# Antibody Fv variants against a phasin domain-containing protein

Target, a phasin domain-containing protein: MQDNMMDAFNAQTKQMFEPMRKMNSLMLNNMEKMTHYQLEAMKRYSQMGTERMRSATEIEDAESLRDFGTKQAEMMNELSQQMQEDARVMSEMSLQFKSEMEKMFSEAGQQMSEQAKAATKGEQPAKASSQSSRKS

Starting Fv, numbered sequentially along its heavy (H:) and light (L:) chains: VH: QVQLVQSGAEVKKPGASVKVSCKAFGYTSTEDRVHWVRQAPGQGLEWVGWILPYIDLINYAQKFQGRVTMTRDTSISTAYMELSRLRSDDTAVYYCARQPFLKSYFAIWGQGTMVTVSS VL: DIQMTQSPSSVSASVGDRVTIACRASESVSNYLNWYQQRPGKAPQLLIYAASKLQSGVPSRFSGSGSGTDFTLTINSLQPEDFATYYCQQNYSSDVTFGGGTKLEIK

Backbone model:
Amino acid sequence: MQDNMMDAFNAQTKQMFEPMRKMNSLMLNNMEKMTHYQLEAMKRYSQMGTERMRSATEIEDAESLRDFGTKQAEMMNELSQQMQEDARVMSEMSLQFKSEMEKMFSEAGQQMSEQAKAATKGEQPAKASSQSSRKS
Amino acid sequence: QVQLVQSGAEVKKPGASVKVSCKAFGYTSTEDRVHWVRQAPGQGLEWVGWILPYIDLINYAQKFQGRVTMTRDTSISTAYMELSRLRSDDTAVYYCARQPFLKSYFAIWGQGTMVTVSS
Amino acid sequence: DIQMTQSPSSVSASVGDRVTIACRASESVSNYLNWYQQRPGKAPQLLIYAASKLQSGVPSRFSGSGSGTDFTLTINSLQPEDFATYYCQQNYSSDVTFGGGTKLEIK
């Protein structure tokens, strides 16, 4: 087994697995960000719910009922703002992930195209003209 | 109560990089967005980008794409903005500002960091 | 993306005057429109948020109005401390933008 053949095999193998490793790392990072965000969001929604349940236990007359209704309207507005912010963050994470994926595939495609050009331009048989390039 | 303290003024040559820090004192939340805004002498405010520290989510203004990097160290409540390949028109005061969670406004601003780019 | 056009670029006024500053967005920003005051040599400070809500500690002589694309900051009965530069800002889109600023000068 020749050292030149092993080196070429190792280099080609590394080029094939590098995009896969980058893809997996990108997916993992995105999943971690998404999970972290969703857990914190669930915590905030749960806290809002328990506060509203606590306030409900304090209703005892028309005045406290009216106060409860006013604070309920305020909470609905805050809930709407949280849902809008959550949608923005989710959209921004998705767009960033999509952009990173597109960049990675574009770079991989360019690398393959340039290797193909190098192979056809500089990789002629040594017998033909004393050039010693090989690739395909 | 909450204060943002930025690193000191810097003088740089064209082509160099600058890294500005913004440390929060008092109550801090990693869910607040940290914005960077610059102001050239005699000019208006120009948004550079934001970072959401707790999930390391970043958005740069198109003008600065490829030249700006925003990072953070949540353990010391510090955000960073690095601007590379400096030009003379990058001379400005650079502000950090915090957007509280669920709010649409910048509630607290740093004192500003003057960055001068001269040959 | 969303351009904020602020007018006028400067205005001269006297103490006690009423001043109106306009801000127009190139597309709807709903009520995600904020106003900042900046004194010379200082960082900007929030004045009005959500188009019309006064930040805590801001005098009632300041008011904001508008929604969608057309917004107005009004200062009733100017005081000496009100002479500063004012900026509108949209934060509806992910890309934040500021207006060009209005410098309010003493006449």

All structures here, and all gains, losses and neutral effects, are computational estimates rather than measurements.

## Step 1: H:E31D

Computed against the starting design, which is the first reference, H:E31D is negative for binding. H:Glu31 in CDR-H1 forms a salt bridge with target Arg44 while lying near the like charge of target Glu40. Aspartate keeps the charge on a shorter arm, but the variant cannot be placed reliably on the target, so the cause of the loss is unclear.

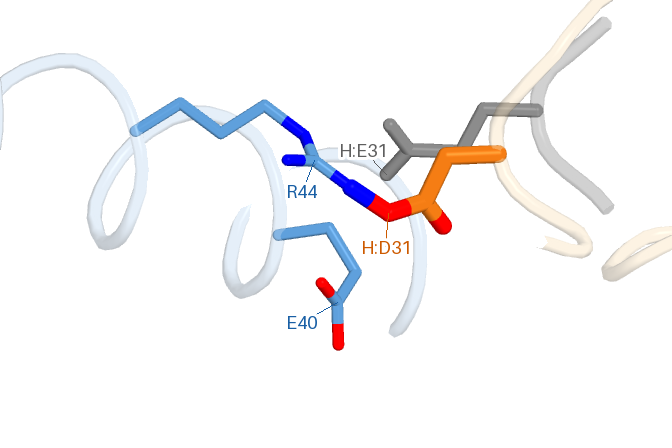
H:E31D near target Glu40 and Arg44, with the old side chain in gray, the new one in orange and target residues in blue. Only one of the repeated predictions is pictured each time, with dashes for its possible hydrogen bonds; a bond that most other predictions lack is treated as absent in the text.

## Step 2: H:R33I, H:L57P, H:L102T

Combining H:R33I, H:L57P and H:L102T yields a binder predicted to grip the target far less firmly than the reference. In the reference, H:Arg33 (CDR-H1) pairs with target Glu85 and Glu92, H:Leu57 (CDR-H2) rests on target Glu92, Met93 and Gln96, and H:Leu102 (CDR-H3) lies against target Gln82 and Glu85. The variant has no dependable pose. Disturbing all three loops probably costs too much, though no one replacement can be blamed.

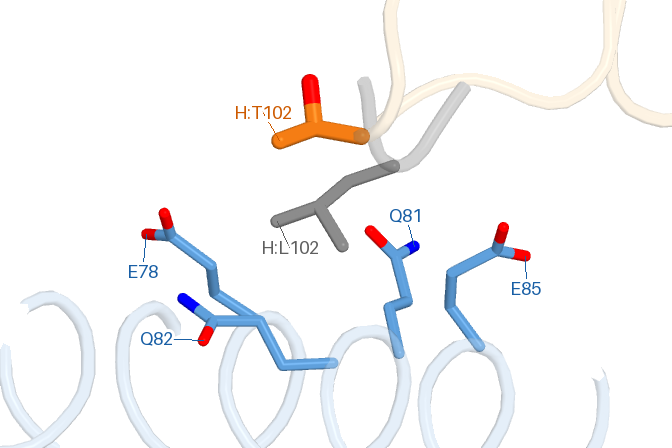
H:L102T laid onto the reference pose, beside target Glu78, Gln81, Gln82 and Glu85.

## Step 3: H:Y54L

H:Y54L is a predicted gain for binding and becomes the reference. H:Tyr54 in CDR-H2 sits against target His36, Tyr37 and Glu40. Leucine covers the same helical patch and adds a backbone hydrogen bond to target His36. The pose shifts, bringing H:Glu31 into packing contact with target Arg44 and H:Phe101 with target Glu85. A wholly nonpolar side chain may let the loops settle better.

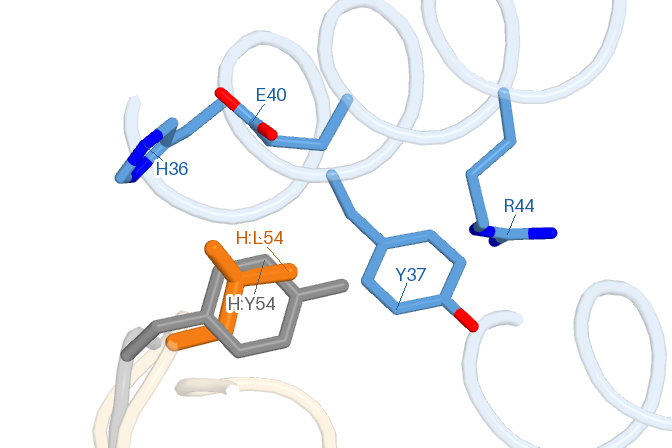
H:Y54L with target His36, Tyr37, Glu40 and Arg44.

## Step 4: H:R33Q, H:F101W, L:S94D

Carrying H:R33Q, H:F101W and L:S94D, the Fv is expected to be a much weaker binder than the reference. Glutamine lacks the charge that pairs H:Arg33 with target Glu85, and tryptophan enlarges a ring lying against target Arg44, Gln82 and Glu85. L:Ser94 in CDR-L3 only grazes target Lys135 in the reference. With no trustworthy model of the new complex, lost charge pairing and crowding remain guesses.

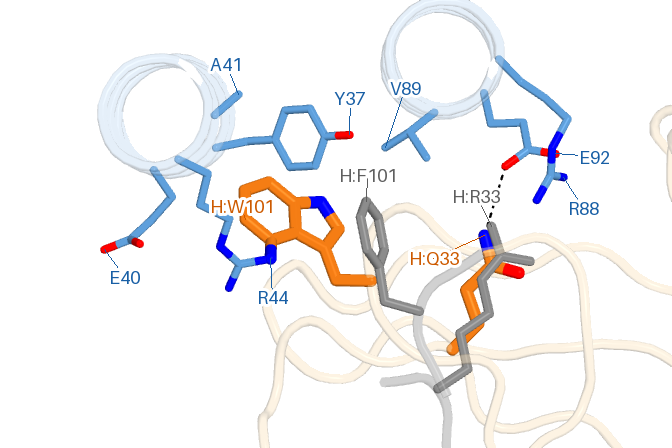
H:F101W and H:R33Q with target residues including Tyr37, Arg44, Arg88 and Glu92.

## Step 5: L:D95N

In the computed comparison with the reference, L:D95N is flat for binding and is not kept. Neither aspartate nor asparagine at this CDR-L3 position makes a lasting contact with the target, which plausibly explains why removing the charge matters little.

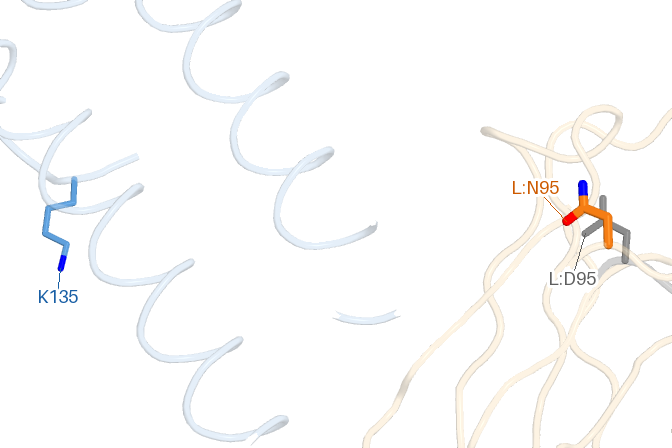
L:D95N with target Lys135.

## Step 6: H:L54F

H:L54F yields a binder modelled to hold the target about as firmly as the reference, so leucine stays. Phenylalanine still covers target His36, Tyr37 and Glu40, without the backbone hydrogen bond. The pose shifts and contacts are traded: H:Gln99 gains a hydrogen bond to target Glu85, for example, while H:Leu52 leaves target Val89. Since an aromatic ring is tolerated, the drawback of tyrosine here may be its hydroxyl.

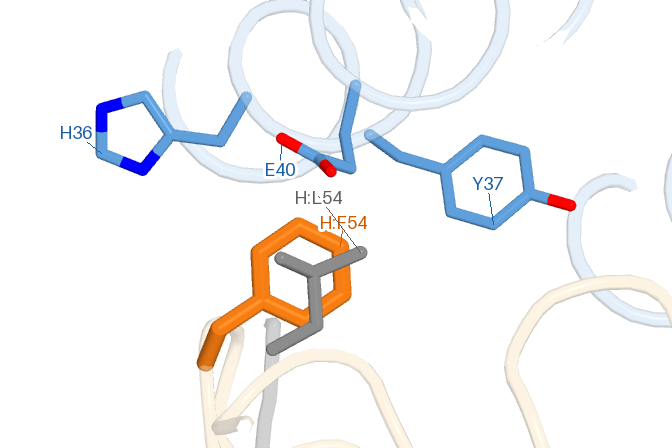
H:L54F with target His36, Tyr37 and Glu40.

## Step 7: H:R33K, H:L52D, H:F101W

The set H:R33K, H:L52D and H:F101W is a large predicted loss for binding. Lysine retains the charge facing target Glu85 but has less reach than arginine. Aspartate puts a charge where H:Leu52 meets the nonpolar target Val89, and tryptophan again adds bulk to CDR-H3. Any of these could hurt, and the pose is too uncertain to tell them apart.

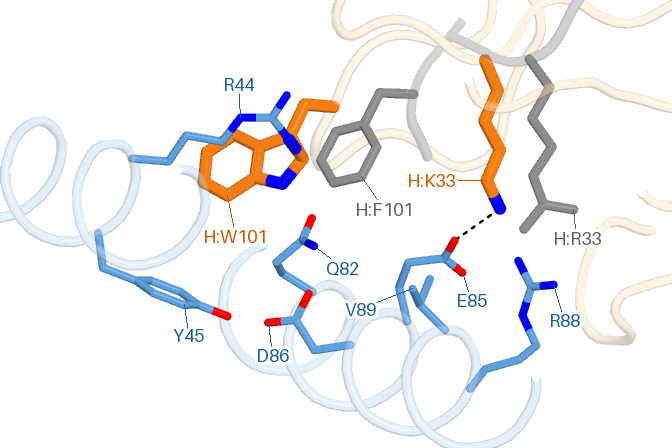
H:F101W and H:R33K with target residues including Arg44, Gln82, Glu85 and Val89.

## Step 8: H:L54Y, H:I55Y, H:D56Y

With H:L54Y, H:I55Y and H:D56Y, the Fv is predicted to be far weaker than the reference. H:Tyr54 hydrogen-bonds to target His36 but gives up the packing on target Tyr37 and Glu40. H:Tyr55 keeps isoleucine's partners, target Lys33, Tyr37 and Met93, while the backbone bond of H:56 moves from target Lys33 to Gln96. Three adjacent tyrosines may be too bulky for this surface, and one of them reverses step 3.

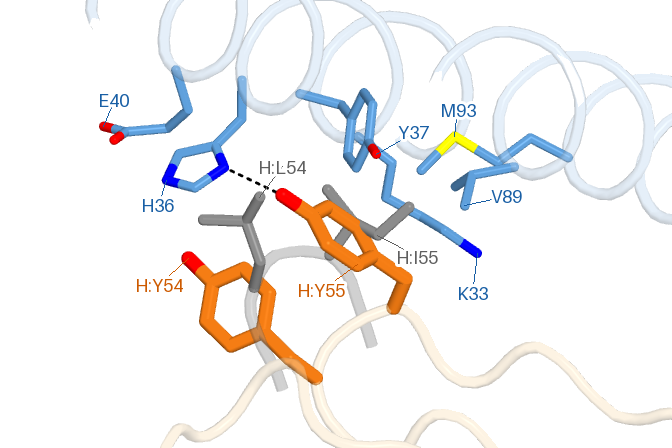
H:I55Y and H:L54Y with target Lys33, His36, Tyr37, Glu40, Val89 and Met93.

## Step 9: H:F101H

Computed against the reference, H:F101H is negative for binding. Histidine stays on target Arg44 and Glu85 and adds a hydrogen bond to target Asp86. However, it loses phenylalanine's contact with target Gln82, and neighbouring H:Leu102 comes away from target Glu85. The new bond apparently does not repay the lost packing in this setting.

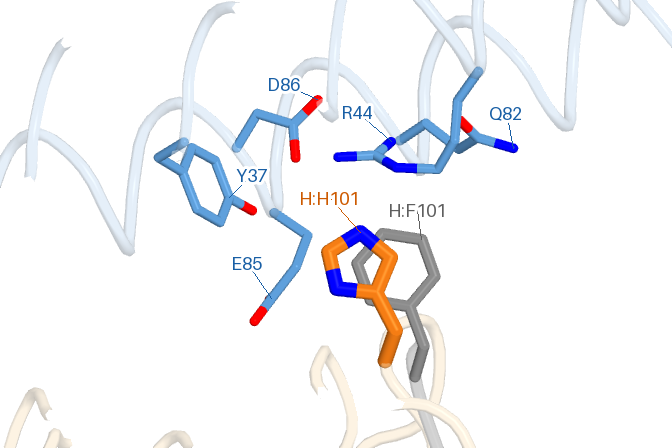
H:F101H with target Tyr37, Arg44, Gln82, Glu85 and Asp86.

## Step 10: H:R33Y, H:I58G, H:F101H

Together, H:R33Y, H:I58G and H:F101H yield a binder expected to grip about as firmly as the reference, and they are not kept. H:Tyr33 exchanges the salt bridge to target Glu85 for a hydrogen bond and packing. H:Gly58 preserves the backbone bond to target Gln96, and H:His101 hydrogen-bonds to target Gln82 in place of phenylalanine's broader contact. As H:F101H alone is unfavorable, the other replacements seem to compensate.

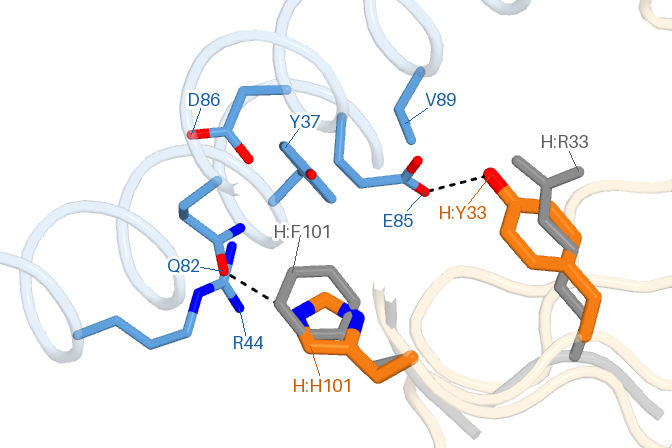
H:F101H and H:R33Y with target Tyr37, Arg44, Gln82, Glu85, Asp86 and Val89.

## Step 11: H:L57F, H:F101Y, H:S104R

The combination of H:L57F, H:F101Y and H:S104R is a computed gain for binding, and all three pass into the reference. H:Phe57 sets a larger side chain on the same target Glu92, Met93 and Gln96. H:Tyr101 retains the ring's packing on target Arg44, Gln82 and Glu85, and adds hydrogen bonds to target Arg44, Asp86 and the Gln82 backbone. H:Arg104 lies against target Arg88 despite their like charges, where serine makes no regular contact.

Elsewhere, H:Arg33 gains a salt bridge to target Glu92, while H:Leu52 loosens from target Val89 and H:Leu54 loses its backbone bond. Tyrosine's ability to both pack and hydrogen-bond is a plausible contributor, but the three effects are not separated.

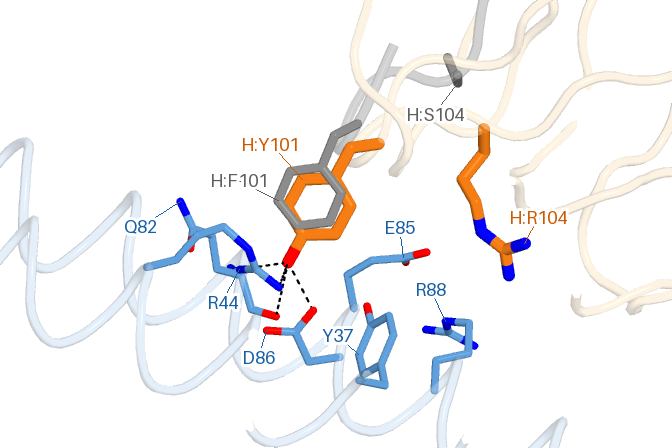
H:F101Y and H:S104R with target Tyr37, Arg44, Gln82, Glu85, Asp86 and Arg88.

## Step 12: H:R33L, H:L52V, H:N59D

Carrying H:R33L, H:L52V and H:N59D, the Fv is predicted to bind much more weakly than the new reference. Leucine cannot maintain the salt bridge from H:Arg33 to target Glu92. In the reference, H:Leu52 only brushes target Tyr37 and Val89, as H:Asn59 does target Gln96. Removing a positive charge and adding a negative one may suit this acidic stretch poorly, although no reliable pose emerges to show it.

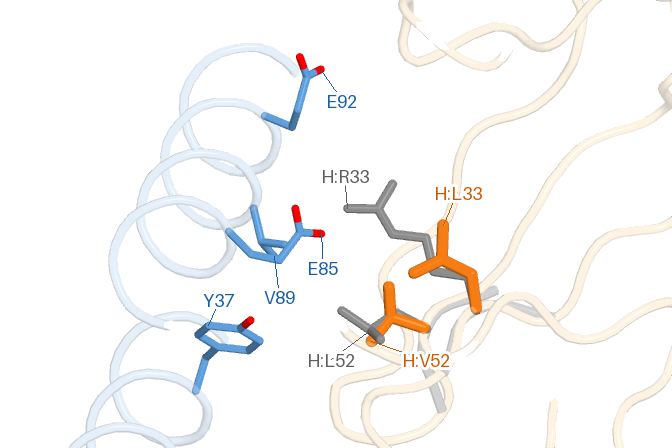
H:R33L and H:L52V with target Tyr37, Glu85, Val89 and Glu92.

## Step 13: H:D56Q

H:D56Q computes as flat for binding against the reference and is not adopted. The backbone hydrogen bond to target Lys33 persists, and H:Leu52 settles onto target Tyr37. A main-chain contact probably depends little on which of these side chains is present.

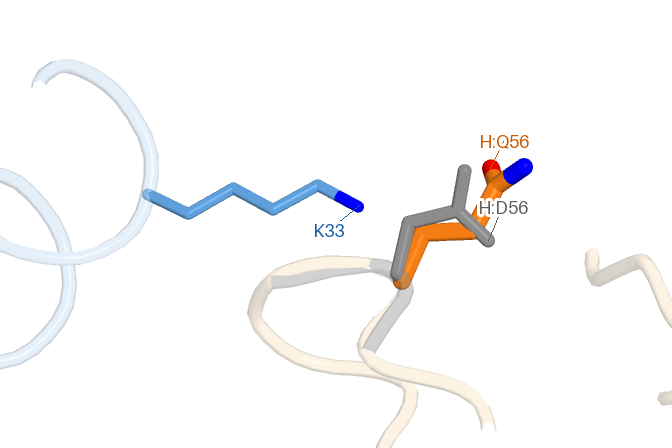
H:D56Q with target Lys33.

## Step 14: H:E31K, H:I58V, L:N91D

H:E31K, H:I58V and L:N91D yield a binder whose predicted grip roughly matches the reference, which stays. H:Lys31 still lies against target Arg44, but like charges replace the salt bridge, and H:Tyr101 loses its packing on that arginine. H:Val58 keeps the backbone bond to target Gln96, and L:91 has no consistent contact before or after. The salt bridge thus appears dispensable here, so its loss would be a doubtful explanation for step 1.

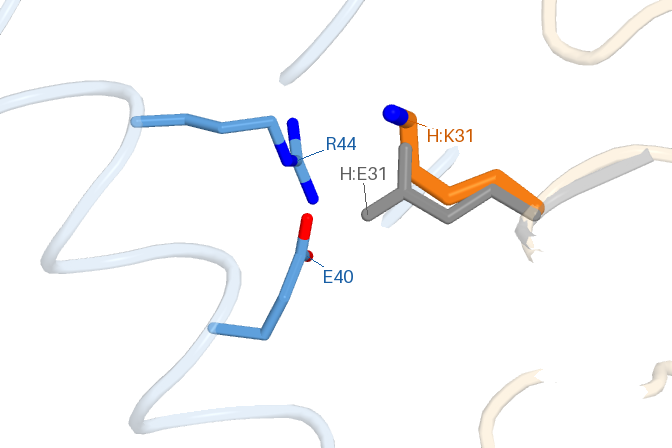
H:E31K with target Glu40 and Arg44.

## Step 15: H:E31Q, H:W50G, H:L52F

The set H:E31Q, H:W50G and H:L52F is a modelled loss for binding. H:Gln31 touches target Arg44 without a salt bridge, H:Gly50 loses tryptophan's faint contact with target Glu92, and H:Phe52 fills in against target Tyr37 and Val89. Meanwhile H:Ile55, H:Tyr101 and H:Arg104 lose contacts with target Lys33, Asp86 and Arg88, respectively. Redistributing so much bulk in CDR-H2 may unsettle the surrounding loops.

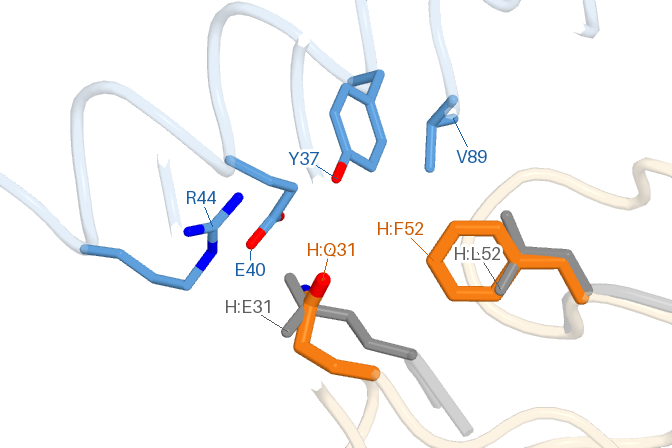
H:E31Q and H:L52F with target Tyr37, Glu40, Arg44 and Val89.

## Step 16: H:R33N, H:N59R, H:Y101E

With H:R33N, H:N59R and H:Y101E, the Fv is expected to be a far weaker binder than the reference. H:Asn33 falls out of contact, and H:Arg59 takes over the salt bridge to target Glu92. H:Glu101 pairs with target Arg44 but abandons tyrosine's contacts with target Gln82, Glu85 and Asp86. Even with H:Arg104 now bridging to target Glu85, the new charge pairs seem a poor substitute for what is removed.

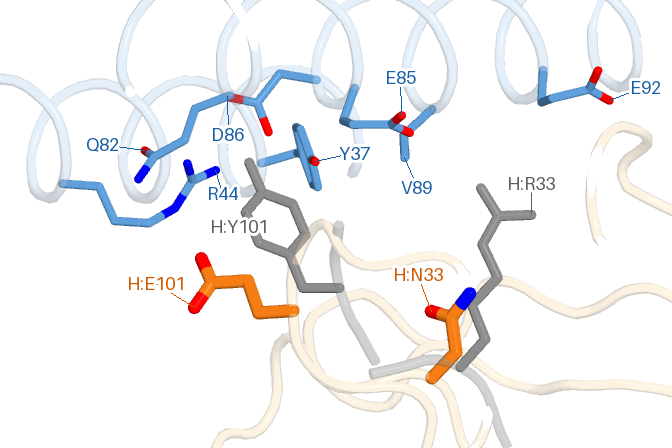
H:Y101E and H:R33N with target residues including Arg44, Gln82, Glu85, Asp86 and Glu92.

## Step 17: H:Y101H

Computed against the reference, H:Y101H is negative for binding. Histidine merely skims target Tyr37, Arg44, Glu85 and Asp86, losing tyrosine's close packing and hydrogen bonds. As in step 9, the smaller ring probably spans this site less well.

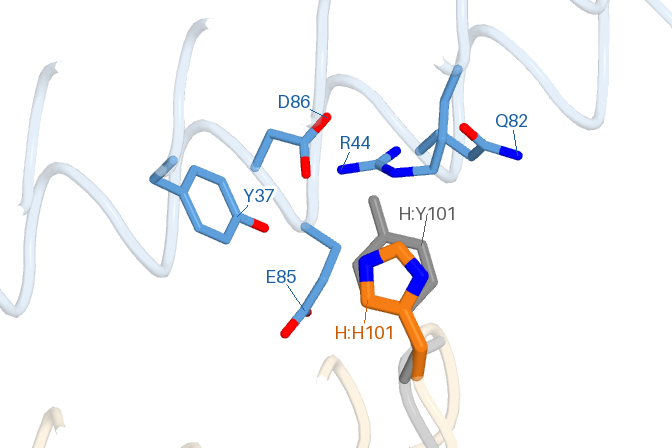
H:Y101H with target Tyr37, Arg44, Gln82, Glu85 and Asp86.

## Final design

The best design is the reference from step 11, carrying H:Y54L, H:L57F, H:F101Y and H:S104R. It is predicted to bind far better than the start, with a confidently modelled interface.

Final Fv: VH: QVQLVQSGAEVKKPGASVKVSCKAFGYTSTEDRVHWVRQAPGQGLEWVGWILPLIDFINYAQKFQGRVTMTRDTSISTAYMELSRLRSDDTAVYYCARQPYLKRYFAIWGQGTMVTVSS VL: DIQMTQSPSSVSASVGDRVTIACRASESVSNYLNWYQQRPGKAPQLLIYAASKLQSGVPSRFSGSGSGTDFTLTINSLQPEDFATYYCQQNYSSDVTFGGGTKLEIK

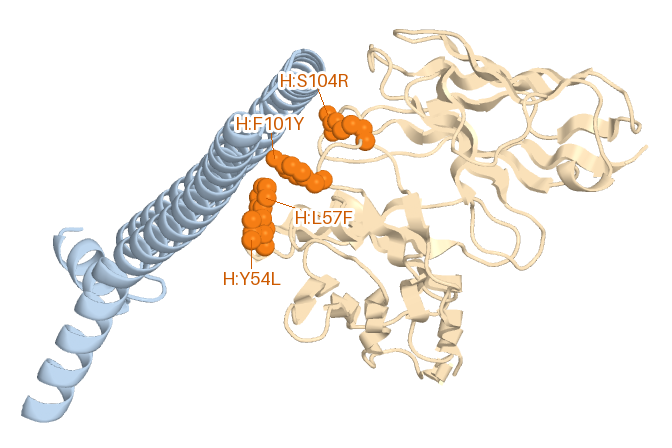
The final complex, with the target in pale blue, the binder in pale orange and side chains that differ from the start as orange spheres.

## What this target wants from a binder

The predictions favor an interface carried mainly by CDR-H2 and CDR-H3 against the target's helices, with one light-chain hydrogen bond from L:Ser94 to target Glu92. In CDR-H2 they favor nonpolar side chains: leucine or phenylalanine at H:54 on target His36, Tyr37 and Glu40, with H:Ile55 and H:Phe57 around target Met93. H:56 and H:58 bond through the backbone and tolerate some variation.

At H:101 they favor tyrosine, which both packs and hydrogen-bonds among target Arg44, Gln82, Glu85 and Asp86. H:Phe57 and H:Arg104 accompany it, but neither is tested alone. H:33 appears to need a side chain that reaches target Glu85 or Glu92, whether arginine or, in one combination, tyrosine.

The predictions argue against tyrosine at H:54, aspartate at H:31 and histidine alone at H:101. Tryptophan or glutamate at H:101, glycine at H:50, a run of tyrosines in CDR-H2 and the other replacements at H:33 also look risky, though that evidence comes only from combinations.